Client: How does an antibody grip a surface that mixes acids and arginines with small hydrophobic patches and exposed backbone? My target is a response regulator transcription factor from Caldilineaceae, possibly a single domain of it.

Target: MSPDARSISVMIIAPAGIWRDALVSLVRAQPDLALRSVTDDLTAARSELAQAPVHALIADIGLGEGELAAFAGWLHANAPGVRCVVAVDAQSQQDGFRTMGVHATLLKGCLDEGLLRASVDLAH

Starting antibody Fv: VH: EVQLLESGGGLVQPGGSLRLSCAASGFTFSKYAMSWVRQAPGKGLEWVSAISRSGGKTYYADSVKGRFTISRDNSKNTLYLQMNSLRAEDTAVYYCARDLQNDEIELALWGRGTLVTVSS VL: QSVLTQPPSVSAAPGQKVTISCSGSSSNIGTHFVSWYQQLPGTAPKLLIYDYDKRTSGIPDRFSGSKSGTSATLGITGLQTGDEADYYCGTSGSFNFPAVFGGGTKLTVL

The predicted pose of the binder on its target:
């Protein structure tokens, strides 16, 4: 399969740090994923998504639960084709985000390629 | 040992054509996106064109769209730039460059460049 | 004209420190990685820094990169006469978003 024809474009929204670096490295290691952009700023993310949506984004819960809830609502209204994944610190946070139109959650302490790929996959 | 070597530059009249080649060695060519970057004499760098690993996706700067065609032959480890309808403003050293990250344009490996001069 | 703005020149004495700025916007530096390239006189560019602040293998740690908001900065400490070169910032791109270079900064070591 040609990676060009089937690449899933990915945006990462997370504070700079070791976890973001690890996620960047893991995305880059997947032949069917293409890292499009990386930011720590939800306003910058909205601006880019309004111009050119990605297939999937991964947003770190460290950006703020209320800010991410508002962001998920914005995505639903303005870029509904974008798959939204929230990276959470604990399993107890996962259910709250599912009811907010977030498509998947990713436990930050369990980052591996199988869970990453399942989270960003655009299953039909 | 890992290298990119450009060839095909030279002097050409306005309206003419040239085909640049870039021979890659010492690495698995088909795993990397490739770019052409040019530098006019005394000027800065300009990203001219890029091509994905398989050749299925391409990019062109607005200044060259419709005139230049990037291509690659992964069986020969060679990148090409066909330049048609050349103008004086196309005069530059043309560099072949390999992407660091496959699908992101961060240019880790550069050739020595080949000079293209477009003049009457 | 480049959308990434660099000072045209900077200078400092050997052993000193300089910084070279690269100013952009949220649509480039704010959401896309920045790389820094060194071009010694008469040579091809060389990648020094990628992903805002990661050094390429073999680059000494007196070269550093950073990002703040919509600006990126290259720092060079312990300046040597061999550091005299043109320095370019550039954003990462993709086939849907163009990569761009800054206009370049000439570093003179006096």
């Amino acid at each position: 399969m040609s990676p060009d024809a089937r690449s899933i474009s990915v945006m990462i929204i997370a504070p700079a740090g070791i976890w973001r670096d690890a996620l960047v490295s893991l995305v880059r290691a997947q032949p069917d994923l293409a890292l499009r952009s990386v930011t720590d700023d939800l306003t910058a993310a909205r601006s880019e998504l309004a111009q050119a949506p990605v297939h999937a984004l991964i947003a770190d819960i460290g950006l703020g639960e209320g800010e991410l809830a508002a962001f998920a609502g914005w995505l639903h209204a303005n870029a509904p084709g974008v798959r939204c994944v929230v990276a959470v610190d604990a399993q107890s946070q996962q259910d709250g985000f599912r009811t907010m139109g977030v498509h998947a959650t990713l436990l930050k302490g369990c980052l591996d390629e199988g869970l990453l790929r399942a989270s960003v996959d655009l299953a039909h | 040992e890992v290298q990119l070597l450009e060839s095909g530059g030279g002097l050409v009249q306005p309206g003419g054509s040239l085909r640049l080649s870039c021979a890659a060695s010492g690495f698995t060519f088909s795993k990397y996106a490739m770019s052409w970057v040019r530098q006019a004499p005394g000027k800065g760098l300009e990203w001219v064109s890029a091509i994905s690993r398989s050749g299925g996706k391409t990019y062109y700067a607005d200044s060259v769209k419709g005139r230049f065609t990037i291509s690659r032959d992964n069986s020969k480890n060679t990148l090409y730039l066909q330049m048609n309808s050349l103008r004086a403003e196309d005069t530059a050293v043309y560099y072949c460059a390999r992407d660091l990250q496959n699908d992101e344009i961060e240019l880790a490996l550069w050739g020595r460049g080949t000079l293209v001069t477009v003049s009457s | 004209q480049s959308v990434l703005t660099q000072p045209p020149s900077v200078s400092a004495a050997p052993g000193q420190k300089v910084t070279i700025s690269c100013s952009g916007s949220s649509s480039n530096i704010g959401t896309h990685f920045v790389s820094w390239y060194q071009q010694l006189p008469g040579t091809a560019p060389k990648l020094l820094i990628y992903d805002y602040d990661k050094r390429t293998s073999g680059i000494p740690d007196r070269f550093s990169g950073s990002k703040s908001g919509t600006s990126a900065t290259l720092g060079i400490t312990g300046l040597q006469t061999g550091d005299e070169a043109d320095y370019y910032c550039g954003t990462s791109g993709s086939f849907n978003f163009p990569a761009v270079f800054g206009g370049g900064t000439k570093l003179t070591v006096l």

Consultant: It must place charges and hydrogen bonds precisely while covering the greasy spots. Every structure and outcome here comes from computer prediction, with nothing measured in a lab. Numbering runs sequentially along each chain, and the parent sequence means the best design so far.

Client: Should a candidate with heavy-chain S to D at position 52, heavy-chain G to F at 56 and light-chain G to Y at 30 bind worse than the parent sequence?

Consultant: Yes, it is predicted to be far worse, with no reliable binding mode. Heavy-chain S52 hydrogen-bonds to target D4, which an aspartate would plausibly repel. Both glycines also gain bulky rings, so the blame is uncertain.

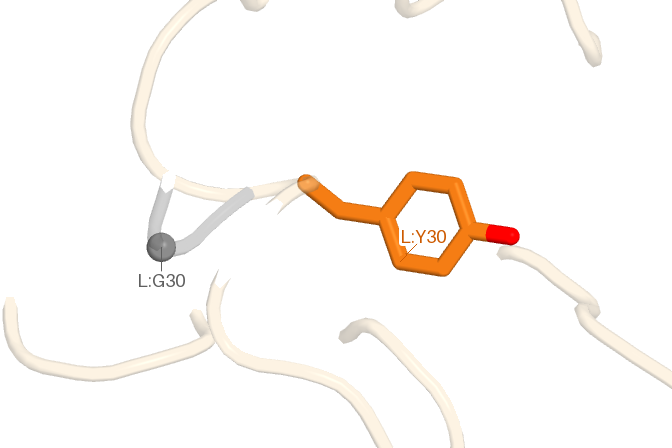
Light-chain G to Y at position 30, overlaid on the parent pose, with old side chain gray, new orange and no target residue (otherwise blue) near enough to draw. Each close-up shows one of several predicted models, with close polar atoms joined by dashes; the text follows the consensus of the predictions, so the two can differ.

Client: What are heavy-chain K to R at position 57 and light-chain G to R at 30 likely to do to binding?

Consultant: Likely diminish it greatly; no dependable complex is predicted. Heavy-chain K57 bonds to the backbone of target D4, and the light-chain G30 backbone to target T39. Arginine could preserve both, so these contacts don't explain the loss.

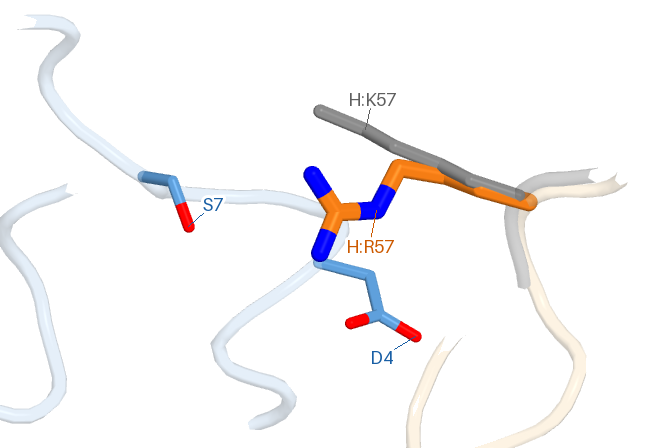
Heavy-chain K to R at position 57, overlaid on the parent pose, near target D4 and S7.

Client: Is heavy-chain E to D at position 104, with light-chain S to D at 26 and H to V at 32, an upgrade?

Consultant: No, a large predicted downgrade, with no settled pose. Heavy-chain E104 forms a salt bridge with target R28, which a shorter acid may struggle to reach. Valine cannot copy the side-chain hydrogen bond from light-chain H32 to the backbone of target R36. Light-chain S26 is peripheral.

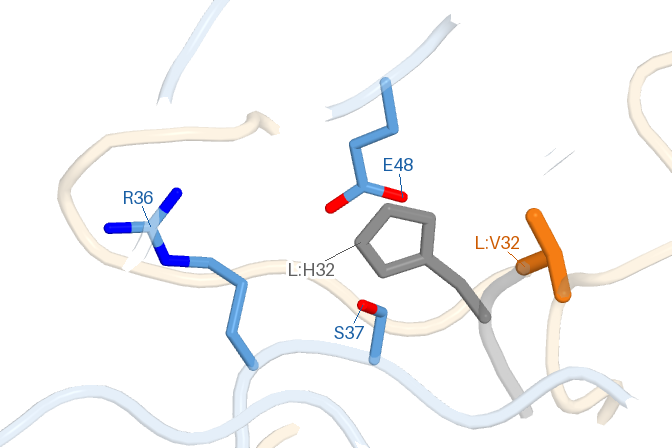
Light-chain H to V at position 32, overlaid on the parent pose, near target R36, S37 and E48.

Client: Would heavy-chain R to K at position 53 and D to A at 103, plus light-chain T to Y at 31, outcompete the parent sequence?

Consultant: No, it is predicted to lose badly, without a credible pose. Light-chain T31 pairs backbones with target V38, nestles against T39 and A44, and hydrogen-bonds to E48. Tyrosine may be too big there, outweighing any relief from removing heavy-chain D103's charge near target D4.

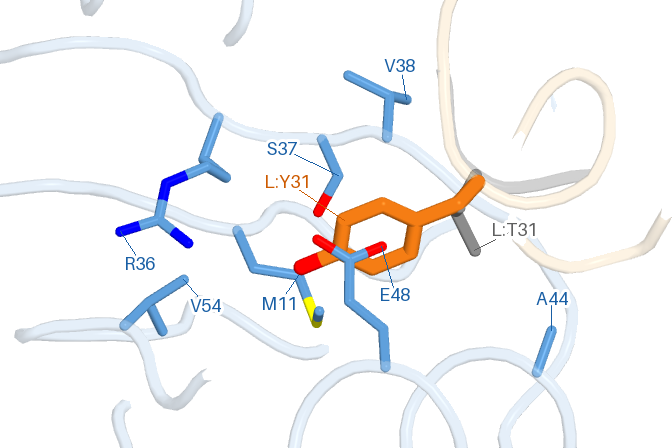
Light-chain T to Y at position 31, overlaid on the parent pose, near target V38, A44 and E48.

Client: Should light-chain K to T at position 54 and F to W at 97 weaken binding?

Consultant: Yes, sharply, in a prediction that leaves the docking uncertain. Threonine gives up light-chain K54's salt bridge to target D21. Light-chain F97 rests against target R36, E48 and A52, where tryptophan may fit poorly.

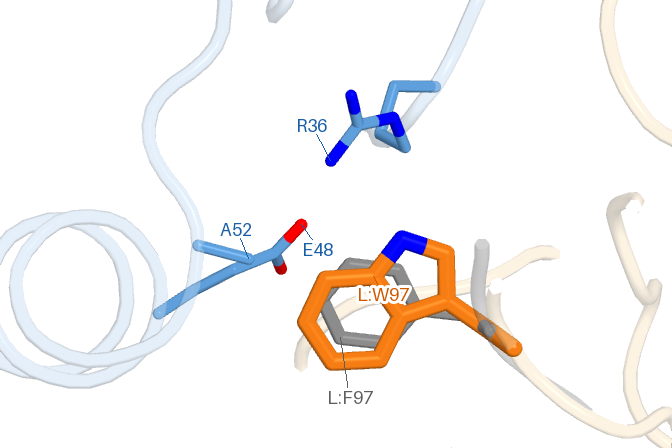
Light-chain F to W at position 97, overlaid on the parent pose, near target R36, E48 and A52.

Client: What should I expect from heavy-chain R to V at position 53 with light-chain F to Y at 97?

Consultant: Much weaker predicted binding, and no trustworthy pose. Heavy-chain R53 only grazes target D4 and P31, and tyrosine merely adds a hydroxyl to the light-chain ring. The contacts offer no clear cause.

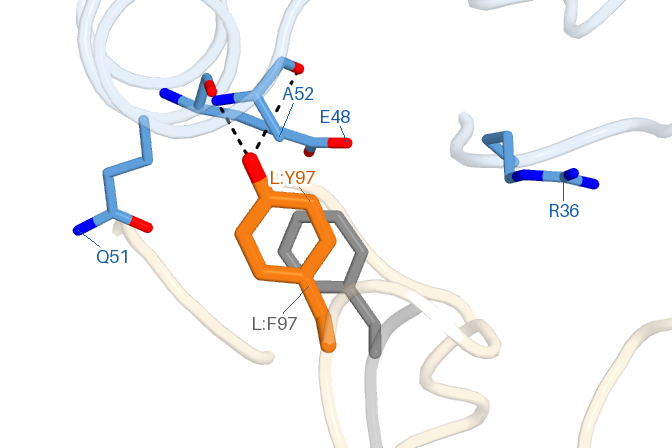
Light-chain F to Y at position 97, near target R36, E48, Q51 and A52.

Client: Is heavy-chain Q to Y at position 101 with light-chain G to R at 30 an upgrade?

Consultant: Yes, a predicted upgrade, and it becomes the parent sequence. Heavy-chain Y101 lies against target R28, as the glutamine does, and adds a hydrogen bond to it. Light-chain R30 keeps the backbone bond to target T39 while gaining a salt bridge to D41 and contact with A44. Heavy-chain R53 also settles onto target P31. Either mutation could contribute, though this same arginine fares badly in its earlier pairing.

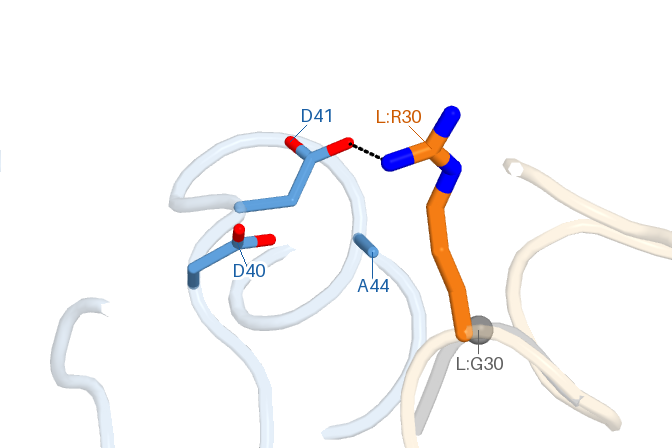
Light-chain G to R at position 30, near target D40, D41 and A44.

Client: Would heavy-chain A to D at position 108, with light-chain F to S at 95 and F to Y at 97, beat that new parent?

Consultant: No, it is expected to lose heavily, with no convincing pose. Neither heavy-chain A108 nor light-chain F95 steadily touches the target, and light-chain 97 keeps a ring. Altered loop support is possible, but the contacts can't tell us.

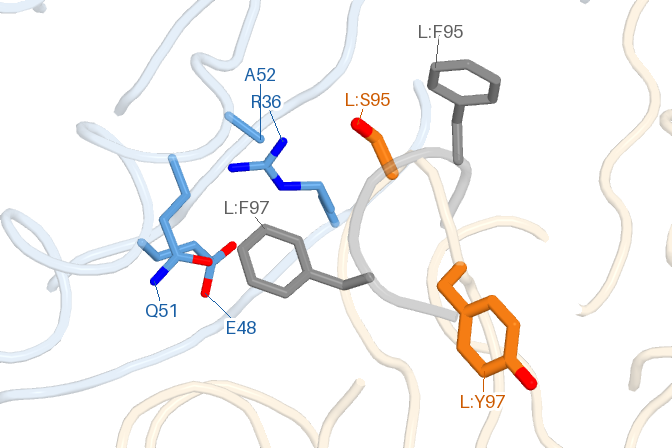
Light-chain F to Y at position 97 and F to S at 95, overlaid on the parent pose, near target R36, E48 and Q51.

Client: Should heavy-chain E to Y at position 104 with light-chain H to E at 32 bind worse?

Consultant: Yes, far worse by prediction, and its placement is unresolved. Tyrosine removes heavy-chain E104's salt bridge to target R28. In this parent, light-chain H32 hydrogen-bonds to target E48 as well as the R36 backbone, so glutamate would probably set acid against acid.

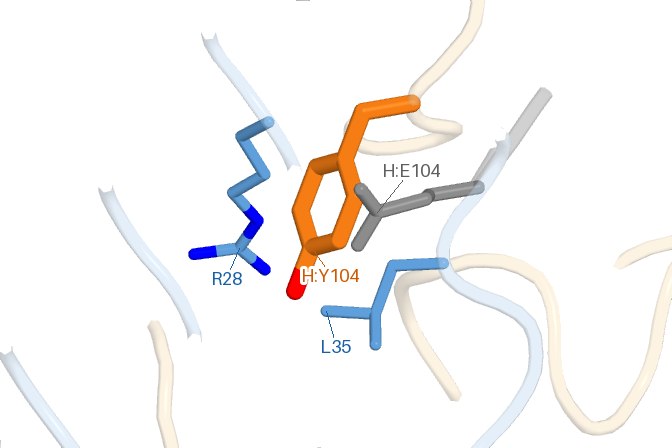
Heavy-chain E to Y at position 104, overlaid on the parent pose, near target R28 and L35.

Client: What are light-chain R to G at position 30 and F to Y at 97 likely to do?

Consultant: Likely cut binding severely; the modelled pose is unreliable. Reverting to glycine removes the side chain that reaches target D41 and A44. That may matter, but the accompanying tyrosine prevents a clean test.

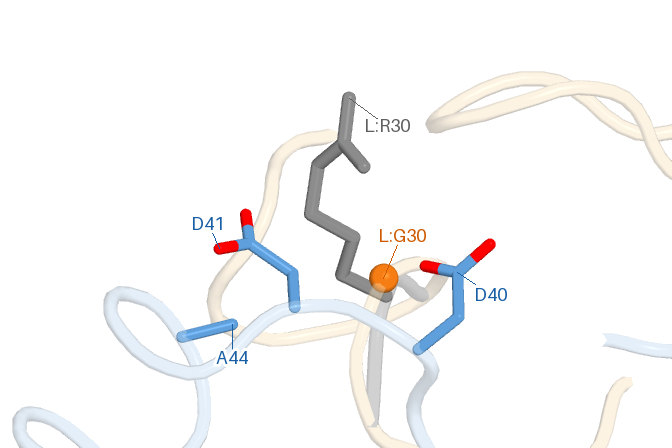
Light-chain R to G at position 30, near target D40, D41 and A44.

Client: Is heavy-chain G to D at position 55, with light-chain F to W at 33 and S to H at 92, an improvement?

Consultant: No, a steep predicted decline, with no well-defined complex. Light-chain F33 covers the hydrophobic target residues V24 and V38, where tryptophan could be too large. The heavy-chain aspartate adds negative charge near target D4, and the light-chain histidine adds bulk near target R36.

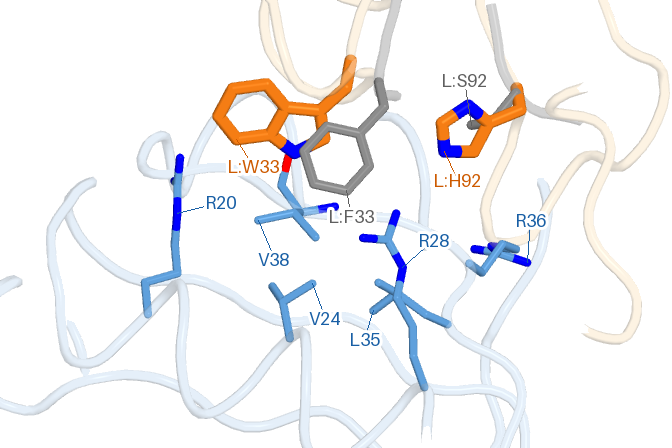
Light-chain F to W at position 33 and S to H at 92, overlaid on the parent pose, near target V24, R36 and V38.

Client: Would heavy-chain G to D at position 56 and Y to F at 101, plus light-chain T to S at 31, outcompete the parent sequence?

Consultant: No, it is predicted to trail far behind. Light-chain S31 keeps the backbone pairing with target V38 but loses T39, A44 and E48, suggesting that threonine's methyl helps seat the loop. Heavy-chain F101 still touches target R28, without the hydrogen bond. Heavy-chain D56 makes no lasting contact, and R53 leaves target P31.

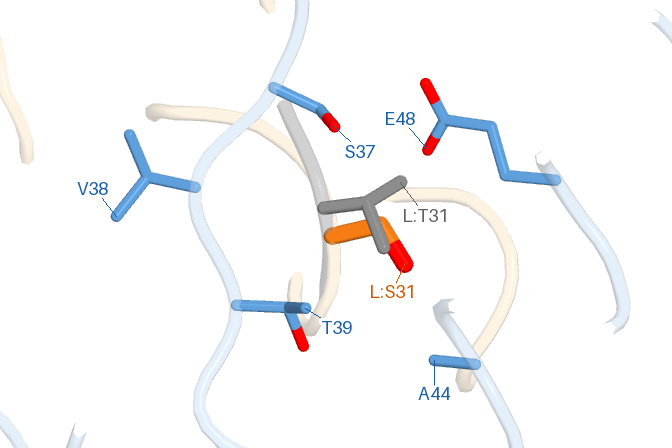
Light-chain T to S at position 31, near target V38, T39, A44 and E48.

Client: Should heavy-chain S to R at position 52 and D to E at 103, with light-chain Y to R at 52, bind worse?

Consultant: Yes, much worse in the prediction, with no secure pose. Arginine complements target D4 in charge, but heavy-chain S52 already hydrogen-bonds there at close range, so small size may matter more. The other replaced residues only skim target A34 and V38.

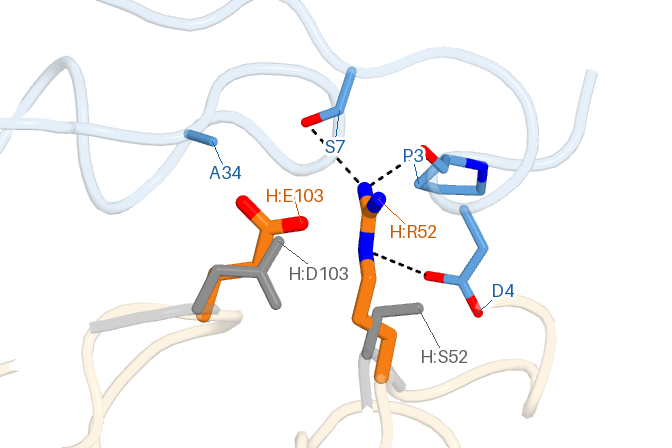
Heavy-chain S to R at position 52 and D to E at 103, near target D4, S7 and A34.

Client: What are light-chain T to H at position 31 and D to Y at 51 likely to do?

Consultant: Likely weaken binding greatly; no clear pose is computed. Histidine puts a ring into threonine's snug spot by target T39 and A44, while tyrosine removes light-chain D51's salt bridge to target R28. Either could be costly.

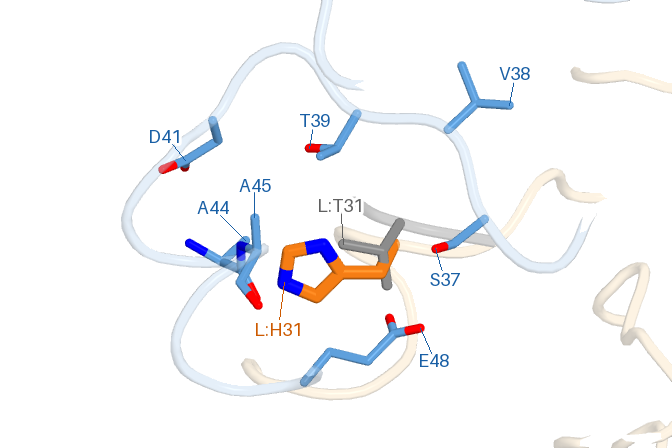
Light-chain T to H at position 31, overlaid on the parent pose, near target T39, A44 and E48.

Client: Is heavy-chain R to W at position 53, with light-chain T to Q at 31 and S to D at 92, an upgrade?

Consultant: No, a major predicted downgrade, with doubtful docking. Heavy-chain R53 hydrogen-bonds to the backbone of target P31, which tryptophan may not manage. Glutamine is polar but lacks threonine's compact branching, while light-chain S92 has little contact to lose.

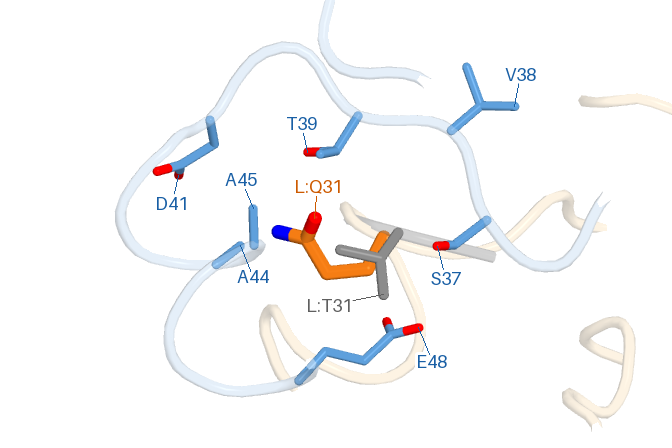
Light-chain T to Q at position 31, overlaid on the parent pose, near target V38, T39 and E48.

Client: Would heavy-chain K to R at position 57 and E to I at 106, plus light-chain F to Y at 97, outcompete the parent sequence?

Consultant: Yes, by a wide predicted margin, so this candidate becomes the parent. Where the lysine only brushes target D4 and S7, heavy-chain R57 hydrogen-bonds to the D4 backbone and S7, despite nearby target R36. Light-chain Y97 trades contact with target R36 and A52 for Q51 and a hydrogen bond to E48. Heavy-chain N102 gains bonds to the backbone of target Q30 and L33.

Heavy-chain I106 surrenders a salt bridge to target R28, and Y101 loses its hydrogen bond there, so neither seems essential. Heavy-chain R57 and light-chain Y97 both appear in losing candidates, which suggests that context matters; no single mutation earns the credit.

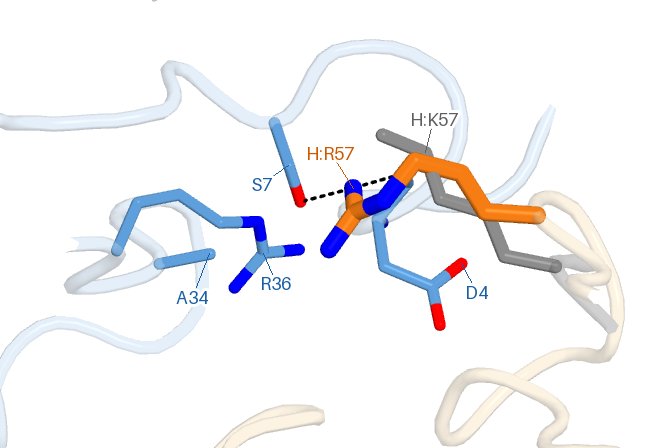
Heavy-chain K to R at position 57, near target D4, S7 and R36.

Client: Should heavy-chain N to D at position 102, with light-chain G to D at 93 and F to M at 95, bind worse?

Consultant: Yes, it is predicted to be far worse, and the pose moves. Heavy-chain D102 loses the bonds to target Q30 and L33, plausibly because aspartate cannot donate hydrogen bonds to backbone carbonyls. Light-chain M95 loses the ring's contact with target R36, D93 finds no stable partner, and H32 lets go of target E48. New contacts, including light-chain K54 with target D21, evidently don't compensate.

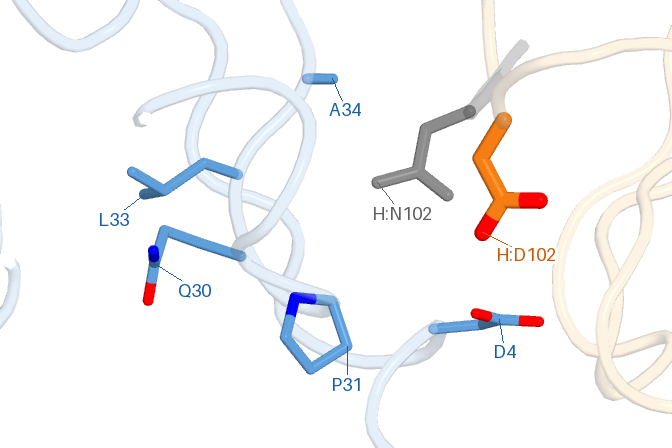
Heavy-chain N to D at position 102, near target Q30, L33 and A34.

Client: Which design comes out best overall?

Consultant: The one carrying heavy-chain R57, Y101 and I106 with light-chain R30 and Y97. Its interface is confidently modelled, and its predicted binding is far better than the starting design's.

Final sequence: VH: EVQLLESGGGLVQPGGSLRLSCAASGFTFSKYAMSWVRQAPGKGLEWVSAISRSGGRTYYADSVKGRFTISRDNSKNTLYLQMNSLRAEDTAVYYCARDLYNDEIILALWGRGTLVTVSS VL: QSVLTQPPSVSAAPGQKVTISCSGSSSNIRTHFVSWYQQLPGTAPKLLIYDYDKRTSGIPDRFSGSKSGTSATLGITGLQTGDEADYYCGTSGSFNYPAVFGGGTKLTVL

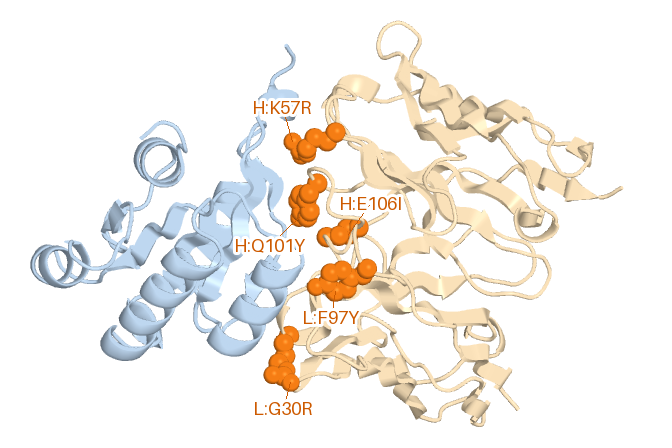
The whole final complex, with target pale blue, binder pale orange and side chains that differ from the start as orange spheres.

Client: So what does this target want from a binder?

Consultant: The predictions favor small hydroxyls at heavy-chain 52 and 54 for target D4, with arginines at 53 and 57 reaching P31 and S7. Target R28 suits acids at heavy-chain 104 and light-chain 51, plus tyrosine at heavy-chain 101. Heavy-chain N102 bonds to exposed backbone, while heavy-chain Y59 and D103 and light-chain F95 engage target R36.

On the light chain, they favor arginine at 30 for target D41, compact threonine at 31 along the strand at V38, phenylalanine at 33 over V24 and V38, and histidine at 32 and tyrosine at 97 bonding to E48.

They disfavor new acids near target D4 or E48, resizing light-chain T31, and tryptophan at light-chain 33 or 97. Every candidate changes several residues together, so these preferences remain inferences.